The target was an RRM (RNA recognition motif) domain of human insulin-like growth factor 2 mRNA-binding protein 1, with the sequence: NKLYIGNLNESVTPADLEKVFAEHKISYSGQFLVKSGYAFVDCPDEHWAMKAIETFSGKVELQGKRLEIEHSVP

The binder was a nanobody that began as: DVQLVESGGGLVHPGGSLRLSCAASGRTFSIAHIGWFRQAPGKDREFVAAIRWSTGRTYYADSVQGRFTISRDNDKNSVYLQMNSLKPEDTAVYYCAAEVELGNRRNPKDYDYWGRGTQVTVSS

Co-folded model of the target and the binder:
């Protein structure tokens, strides 16, 4: 239930992602692991992972870039 | 290790079309993304398009969205870039690249294997 979050502005912080998930009422577990231009986060289950993808991917912008969210494992 | 060979480049008039091919061989099961990048003289390599190998999901630079289509042929381990409505600013050497571990799919530094490139020239 691990998500890959792509197309991030390099200034994005874990707090920025926490805020976006909270605003759209998407549950996650643990912490966002933020790297240069992308991030990972766990979800409580597959339902929340799919909900995050449907809610955010290609639809929601963060700091001028549209989020690209998908499962991290195929 | 993954080997990549591009083909299909050439000279075309503005508004024309070209189809680039990228033949992948070797440990292709390990690929996370195949990406196309381009480099014009005096400029840095820039992201054009990528496809997630496992899912077939596609991603495009804003400058090519709606004009270029990346696709794959699983039977041949080939990836294609259909380029329509070509403009002089699309002139560049186009590279096919493979990312093995998920990283920044738009950053050439996160791609592990590279082809030698194919020249695309859009000119009157």
């Amino acid at each position: 239930n691990k998500l890959y979050i792509g197309n991030l502005n390099e200034s994005v912080t874990p707090a920025d992602l926490e805020k976006v998930f909270a605003e759209h009422k998407i549950s996650y577990s643990g912490q966002f692991l933020v790297k240069s231009g992308y991030a990972f986060v766990d979800c409580p289950d597959e339902h929340w992972a799919m909900k995050a993808i449907e809610t955010f991917s290609g639809k929601v912008e963060l700091q001028g870039k549209r989020l690209e969210i998908e499962h991290s494992v195929p | 290790d993954v080997q990549l060979v591009e083909s299909g480049g050439g000279l075309v008039h503005p508004g024309g079309s070209l189809r680039l091919s990228c033949a992948a061989s070797g440990r292709t099961f390990s690929i996370a993304h195949i990406g196309w990048f381009r480099q014009a003289p005096g400029k840095d390599r820039e992201f054009v398009a990528a496809i997630r190998w496992s899912t077939g999901r596609t991603y495009y630079a804003d400058s090519v969205q709606g004009r270029f289509t990346i696709s794959r042929d699983n039977d041949k381990n080939s990836v294609y870039l259909q380029m329509n409505s070509l403009k002089p600013e699309d002139t560049a050497v186009y590279y096919c690249a493979a990312e093995v571990e998920l990283g920044n799919r738009r950053n050439p530094k996160d791609y592990d294997y590279w082809g030698r490139g194919t020249q695309v020239t859009v000119s009157s």

Residues are numbered sequentially along each chain, not by an antibody scheme. All structures were computed, and every change in binding is a prediction rather than a measurement.

The site spanned target strands bearing the aromatic Tyr4, Tyr38 and Phe40 and the acidic Glu68 and Glu70, together with neighbouring loops. In the nanobody's CDR2, Arg52, Ser54, Arg57 and Tyr59 met the target at Ser57 and along the stretch from Glu68 to Pro74. In CDR3, Leu102, Gly103 and Asn104 lay over the aromatic patch, while Arg105 and Arg106 reached the glutamates. Each variant was compared with its parent, the best design up to that point; all replacements are in the nanobody.

Arg52→Tyr in CDR2 was predicted to weaken binding. The arginine had formed a salt bridge with target Glu70 and hydrogen bonds to the backbone of His71 and Ser72. Tyrosine rested against Glu70 and Val73 and bonded to the backbone of His71 and Val73, but the lost charge pairing probably outweighed this. Binder Ser54 also left target Pro74.

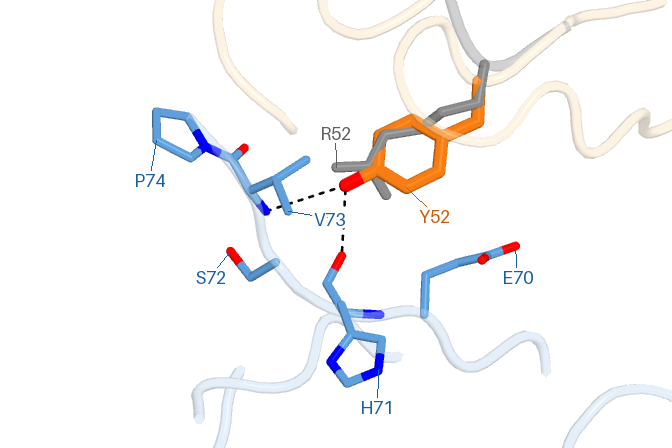
Arg52→Tyr beside target Glu70 to Pro74, with the old side chain gray, the new one orange and target residues blue. Only one of the repeated predictions is pictured each time, with dashes for its possible hydrogen bonds; the text counts only contacts that most of the models share.

Val100→Pro in CDR3 was expected to enhance affinity, and this variant became the parent. Neither residue made lasting contact with the target, so the contacts offer no explanation. Proline restricts the backbone and may have steadied the loop.

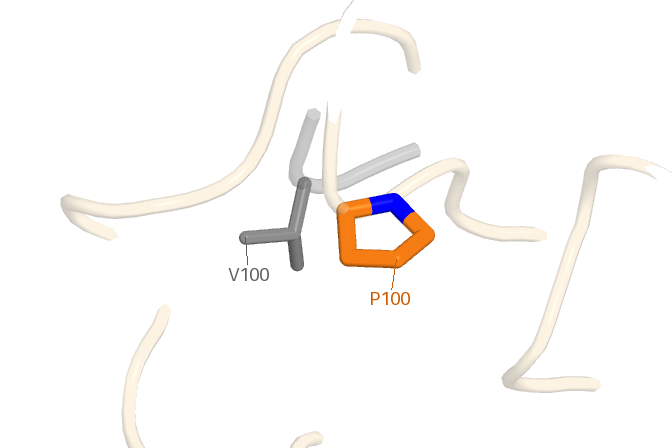
Val100→Pro, with no target residue near enough to be drawn.

For Arg105→Leu in CDR3, the predicted effect was negative. Arginine had lain against target Tyr4 and formed salt bridges with Glu68 and Glu70, whereas leucine only grazed Tyr4 and Glu68. Binder Arg57 gained a hydrogen bond to target Ser57, but the acidic strand had lost a positive partner, the likely cost.

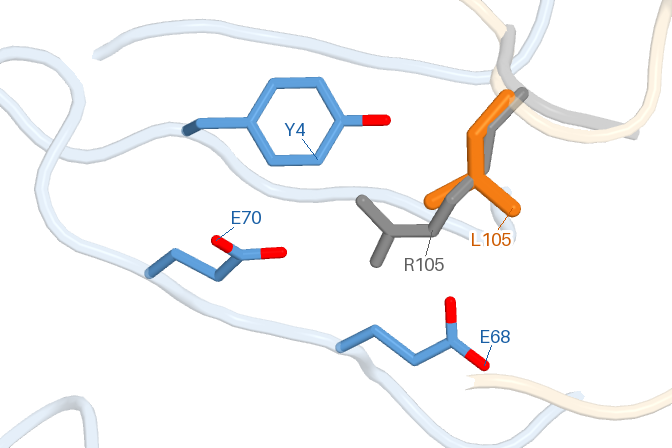
Arg105→Leu with target Tyr4, Glu68 and Glu70.

Together, Asn104→Ser, Arg105→Leu and Arg106→Tyr were predicted to weaken binding greatly. Ser104 left target Tyr38 for Gly37 and a backbone hydrogen bond with Asn7. Leu105 lay against Glu68, and Tyr106 touched Asn7 and Lys65 and bonded to the backbone of Leu8. Binder His33 and Arg52 made new contacts too, but CDR3 had lost its salt bridges to both glutamates, which plausibly mattered more.

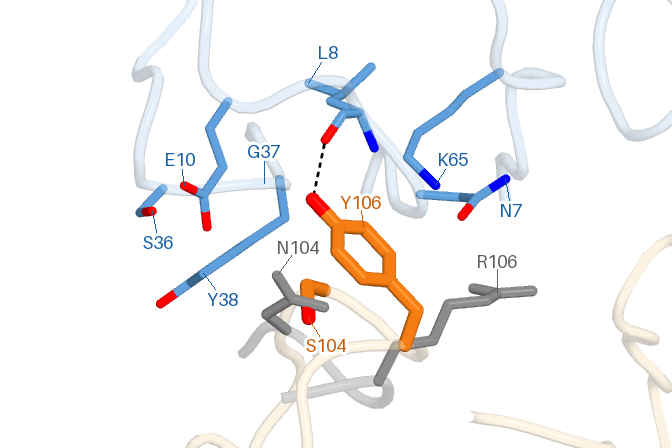
Asn104→Ser and Arg106→Tyr near target Asn7, Leu8, Gly37, Tyr38 and Lys65.

The combination of His33→Arg in CDR1, Thr55→Ser in CDR2 and Arg105→Leu was predicted to strengthen binding, and all three were carried forward. Where histidine had made no persistent contact, Arg33 lay against target Tyr4 and formed a salt bridge with Glu70, much as Arg105 had. Leu105 again only brushed the target, and Ser55 lost threonine's faint contact with Pro74. Binder Arg57 gained hydrogen bonds to target Ser57 and the Ile69 backbone, while binder Leu102 left Phe40. Arg33 may have taken over the role of Arg105, although its contribution was not isolated.

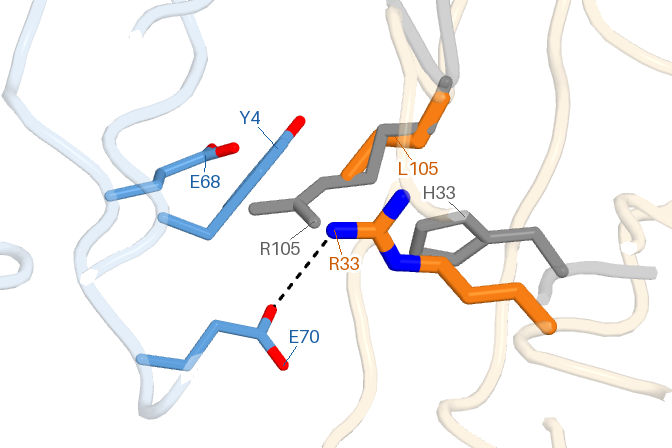
Arg105→Leu and His33→Arg with target Tyr4, Glu68 and Glu70.

Gly103→Tyr in CDR3 was expected to reduce affinity sharply. The glycine backbone had hydrogen-bonded to target Tyr4, and the variant could not be placed reliably on the target. So close an approach probably left little room for a ring.

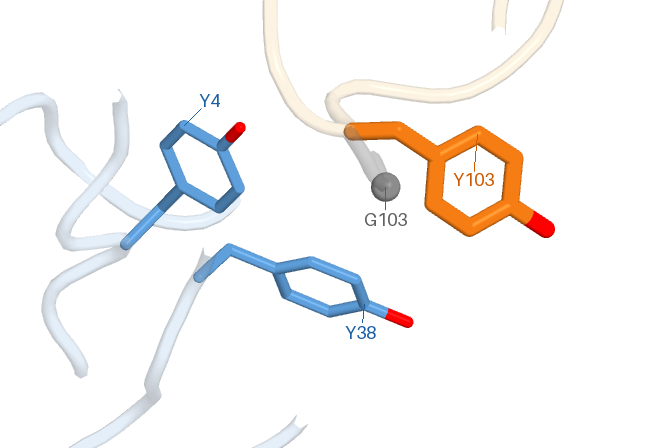
Gly103→Tyr beside target Tyr4 and Tyr38.

Arg52→Ile also had a strongly negative predicted effect, and gave no dependable model of the complex. A short, branched hydrocarbon can supply neither the salt bridge to target Glu70 nor the hydrogen bonds to the His71 and Ser72 backbone, which suggested that these helped anchor CDR2.

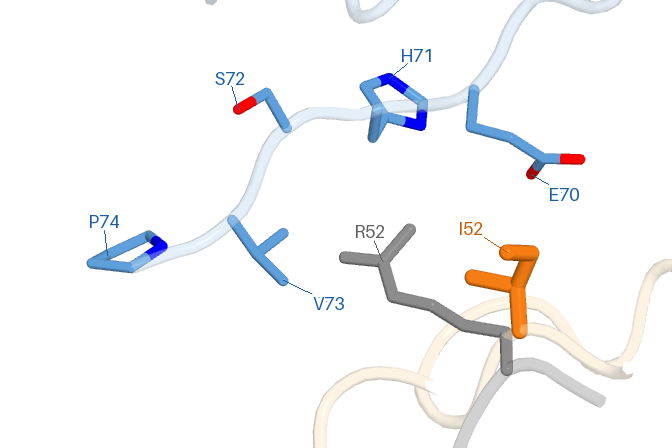
Arg52→Ile against target Glu70 to Pro74.

With Leu102→Tyr in CDR3, binding was predicted to weaken markedly. Leucine had fitted against target Tyr4 and Ser72, but the variant's position on the target was uncertain. The larger, rigid ring may not have suited that space.

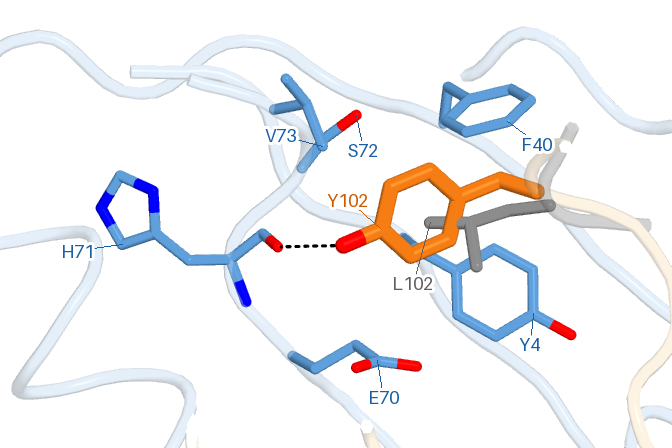
Leu102→Tyr among target Tyr4, Phe40 and Glu70 to Val73.

Ser54→Trp, Tyr59→Gln and Arg106→Leu were jointly expected to reduce affinity greatly, and no trustworthy binding mode emerged. In the parent, Ser54 touched target Pro74, Tyr59 lay on Glu68 and hydrogen-bonded to Glu70, and Arg106 touched Asn7 and paired with Glu68. Added bulk, a lost ring and a lost charge could each have contributed.

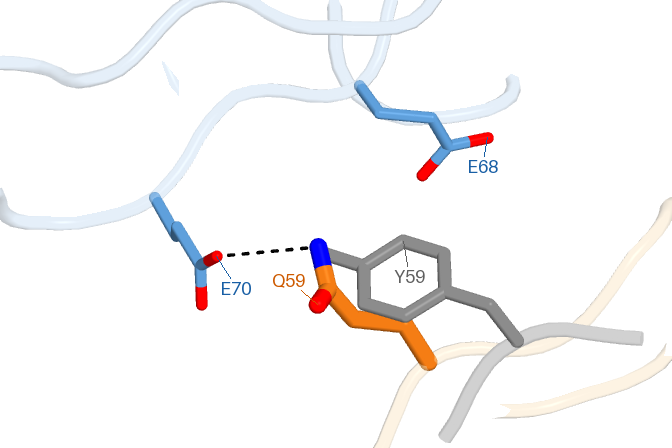
Tyr59→Gln with target Glu68 and Glu70.

Arg33→Leu was predicted to weaken binding severely, leaving the complex poorly defined. Leucine could in principle cover target Tyr4 but could not pair with Glu70. This supported the inference that the charge of Arg33 mattered once Arg105 was gone.

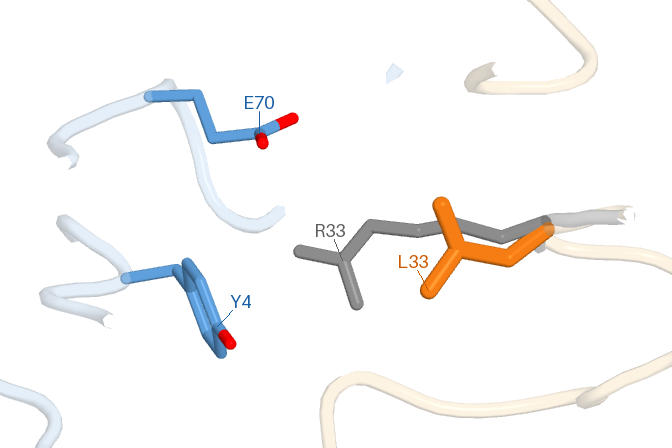
Arg33→Leu, overlaid on the parent's pose, with target Tyr4 and Glu70.

The predicted effect of Glu99→Gln in CDR3 was positive, and the variant became the new parent. Neither side chain engaged the target consistently, though binder Tyr59 now also lay against target Glu70. Removing a negative charge may have eased the approach to an acidic site, but no direct contact accounted for the gain.

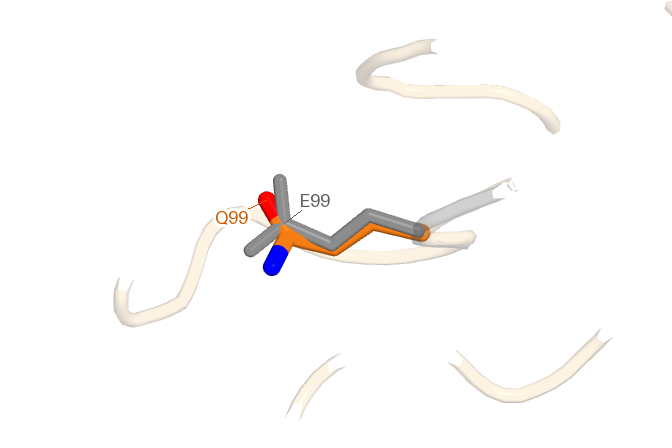
Glu99→Gln, with no target residue within drawing range.

Asn104→Tyr in CDR3 was expected to reduce affinity substantially. Asparagine had rested on target Tyr38, while the variant yielded no reliable complex. A bulky side chain may have crowded the target loop at Ser36 and Gly37.

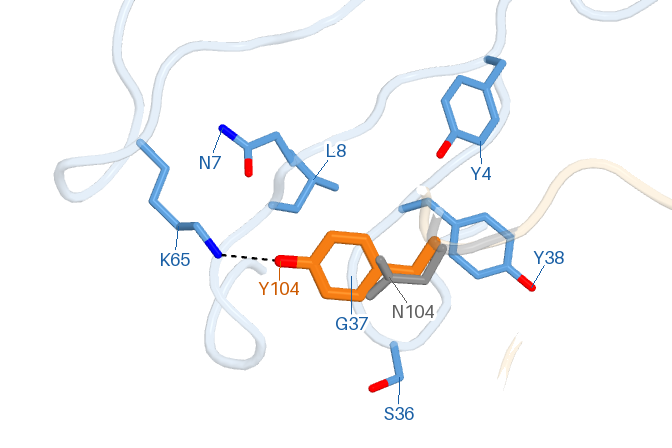
Asn104→Tyr near target Asn7, Ser36, Gly37 and Tyr38.

Combining Ser54→Leu, Arg57→Tyr and Arg106→Tyr gave a large negative predicted effect. Leu54 kept the contact with target Pro74, but Tyr57 lost the hydrogen bond to target Ser57. Tyr106 touched Asn7 and offered Glu68 a hydrogen bond in place of a salt bridge, and binder Tyr59 slipped off Glu68. Losing two positive charges near the acidic strand was a plausible cause.

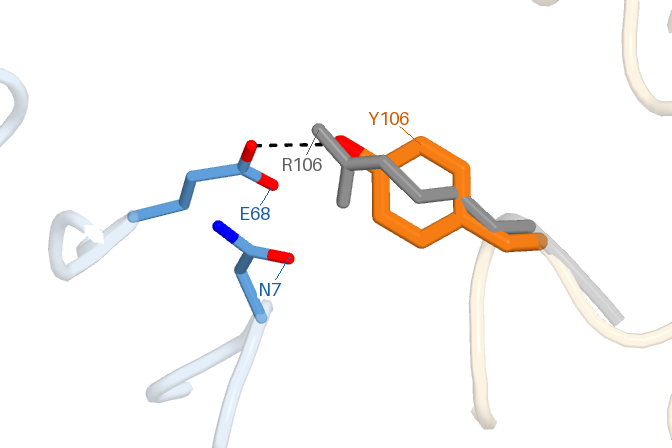
Arg106→Tyr with target Asn7 and Glu68.

Leu102→Phe was predicted to weaken binding considerably. The ring retained target Tyr4 and Ser72 and added Phe40, yet in CDR2 Arg52 lost its bond to the Ser72 backbone, Ser54 left Pro74 and Tyr59 no longer lay against Glu70. As with tyrosine, the ring seemed too large, apparently gaining local contact at the expense of the wider fit.

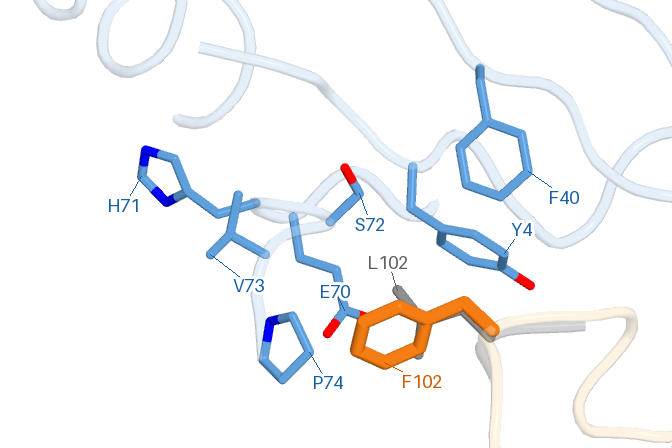
Leu102→Phe among target Tyr4, Phe40 and Glu70 to Pro74.

For Asn104→Leu, a steep fall in affinity was expected. Leucine touched target Gly37 as well as Tyr38, and binder Arg57 came against Glu70, while binder Tyr59 left Glu68. These shifts did not readily explain so large an effect, though the position may favor asparagine's particular shape and polarity.

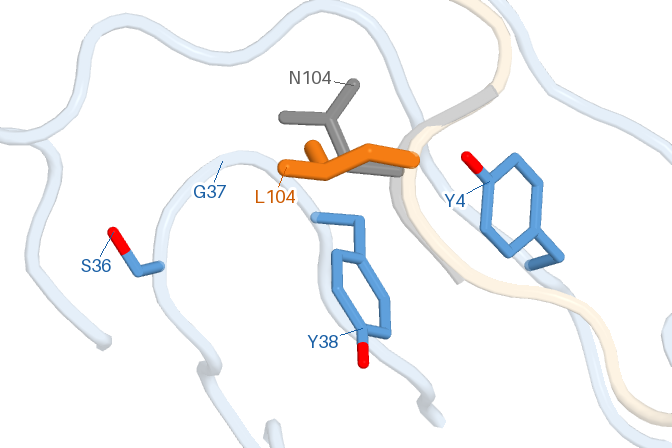
Asn104→Leu beside target Tyr4, Ser36, Gly37 and Tyr38.

Arg33→Gly, Ser54→Gly and Arg57→Lys together were predicted to weaken binding greatly. Gly33 gave up target Tyr4 and the Glu70 salt bridge, Gly54 only skimmed Pro74, and Lys57 lay against Glu70 instead of bonding to target Ser57. Given the leucine result, losing Arg33 probably contributed, but the three effects could not be separated.

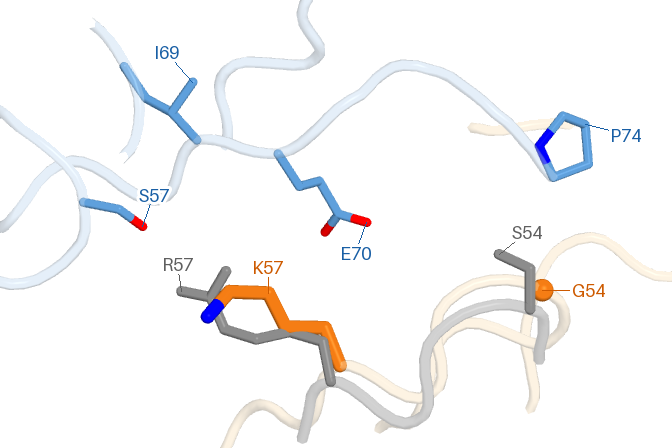
Arg57→Lys and Ser54→Gly with target Ser57, Ile69, Glu70 and Pro74.

Arg106→Tyr on its own was expected to reduce affinity. Tyrosine again touched target Asn7 and replaced the Glu68 salt bridge with a hydrogen bond, while binder Tyr59 left Glu68 and binder Arg57 met Glu70. A neutral donor appeared to be a poorer partner for Glu68. The predicted loss was smaller than when positions 54 and 57 had also changed, implicating one or both of those replacements.

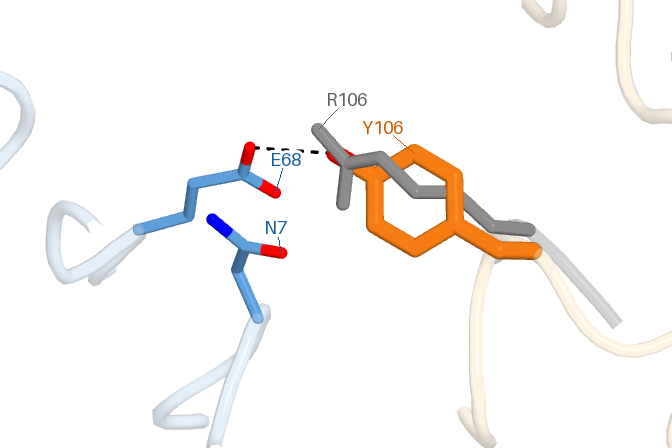
Arg106→Tyr as a single replacement, with target Asn7 and Glu68.

With Arg33→Lys, Arg52→Tyr and Leu102→Thr, the predicted effect was strongly negative, and the nanobody could not be positioned with confidence. Both arginines paired with target Glu70 had been replaced, only one by another cation, and the leucine against Tyr4 and Ser72 had become smaller and polar. Whether lysine alone could serve at position 33 remained open.

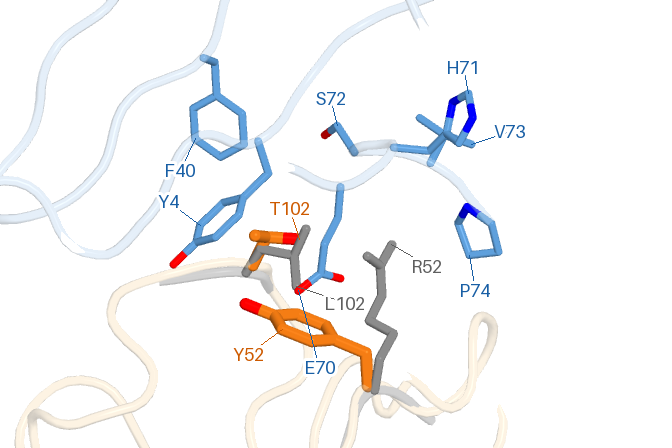
Leu102→Thr and Arg52→Tyr, overlaid on the parent's pose, with target Tyr4, Phe40 and Glu70 to Pro74.

Arg52→Asn, Ser54→Ala and Gly103→Ala were predicted to weaken binding by a wide margin. Asn52 hydrogen-bonded to target Glu70 but lost the salt bridge and backbone bonds, and Ala54 left Pro74, just brushing Val73. Ala103 kept its backbone bond to Tyr4 and touched Tyr38. Elsewhere, binder Arg33, Tyr59 and Leu102 no longer lay against target Tyr4, Glu70 and Ser72, respectively. The loss of Arg52 was a likely contributor, in line with the other replacements there.

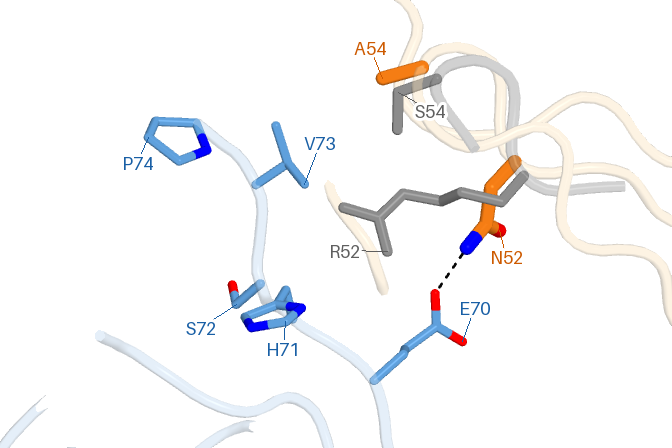
Arg52→Asn and Ser54→Ala along target Glu70 to Pro74.

The best design overall was therefore the Glu99→Gln variant, which also carried His33→Arg, Thr55→Ser, Val100→Pro and Arg105→Leu. Its interface was modelled with confidence, and it was predicted to bind far more strongly than the starting nanobody. Its sequence was: DVQLVESGGGLVHPGGSLRLSCAASGRTFSIARIGWFRQAPGKDREFVAAIRWSSGRTYYADSVQGRFTISRDNDKNSVYLQMNSLKPEDTAVYYCAAQPELGNLRNPKDYDYWGRGTQVTVSS

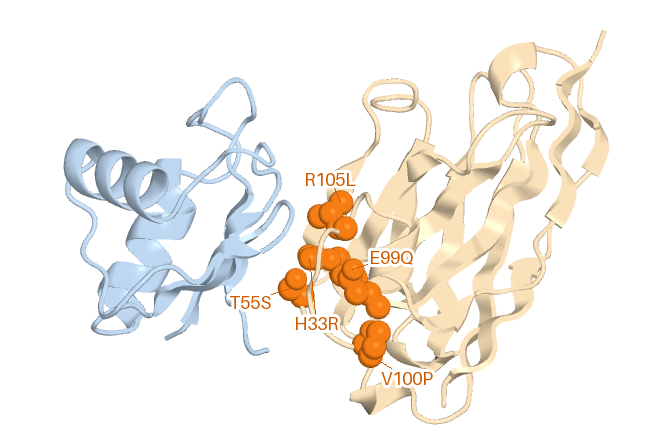
The final complex, with the target pale blue, the binder pale orange and side chains that differ from the start as orange spheres.

Taken together, the predictions favored positive charge facing the target's acidic strand: binder Arg33 and Arg52 at Glu70, and Arg106 at Glu68. Arg33 also covered target Tyr4, and Arg52 bonded to the His71 and Ser72 backbone. Over the aromatic patch they favored a close fit, with an aliphatic Leu102, a minimal Gly103 and a polar Asn104. Binder Ser54, Arg57 and Tyr59 completed the interface, but were changed only in combinations, so their individual requirements were less certain. Away from direct contact, proline at 100 and neutral glutamine at 99 were preferred. The changes to avoid were aromatic rings at 102 to 104, leucine at 104, and removal of an interface arginine without another to take over its role, even where the new side chain added contacts.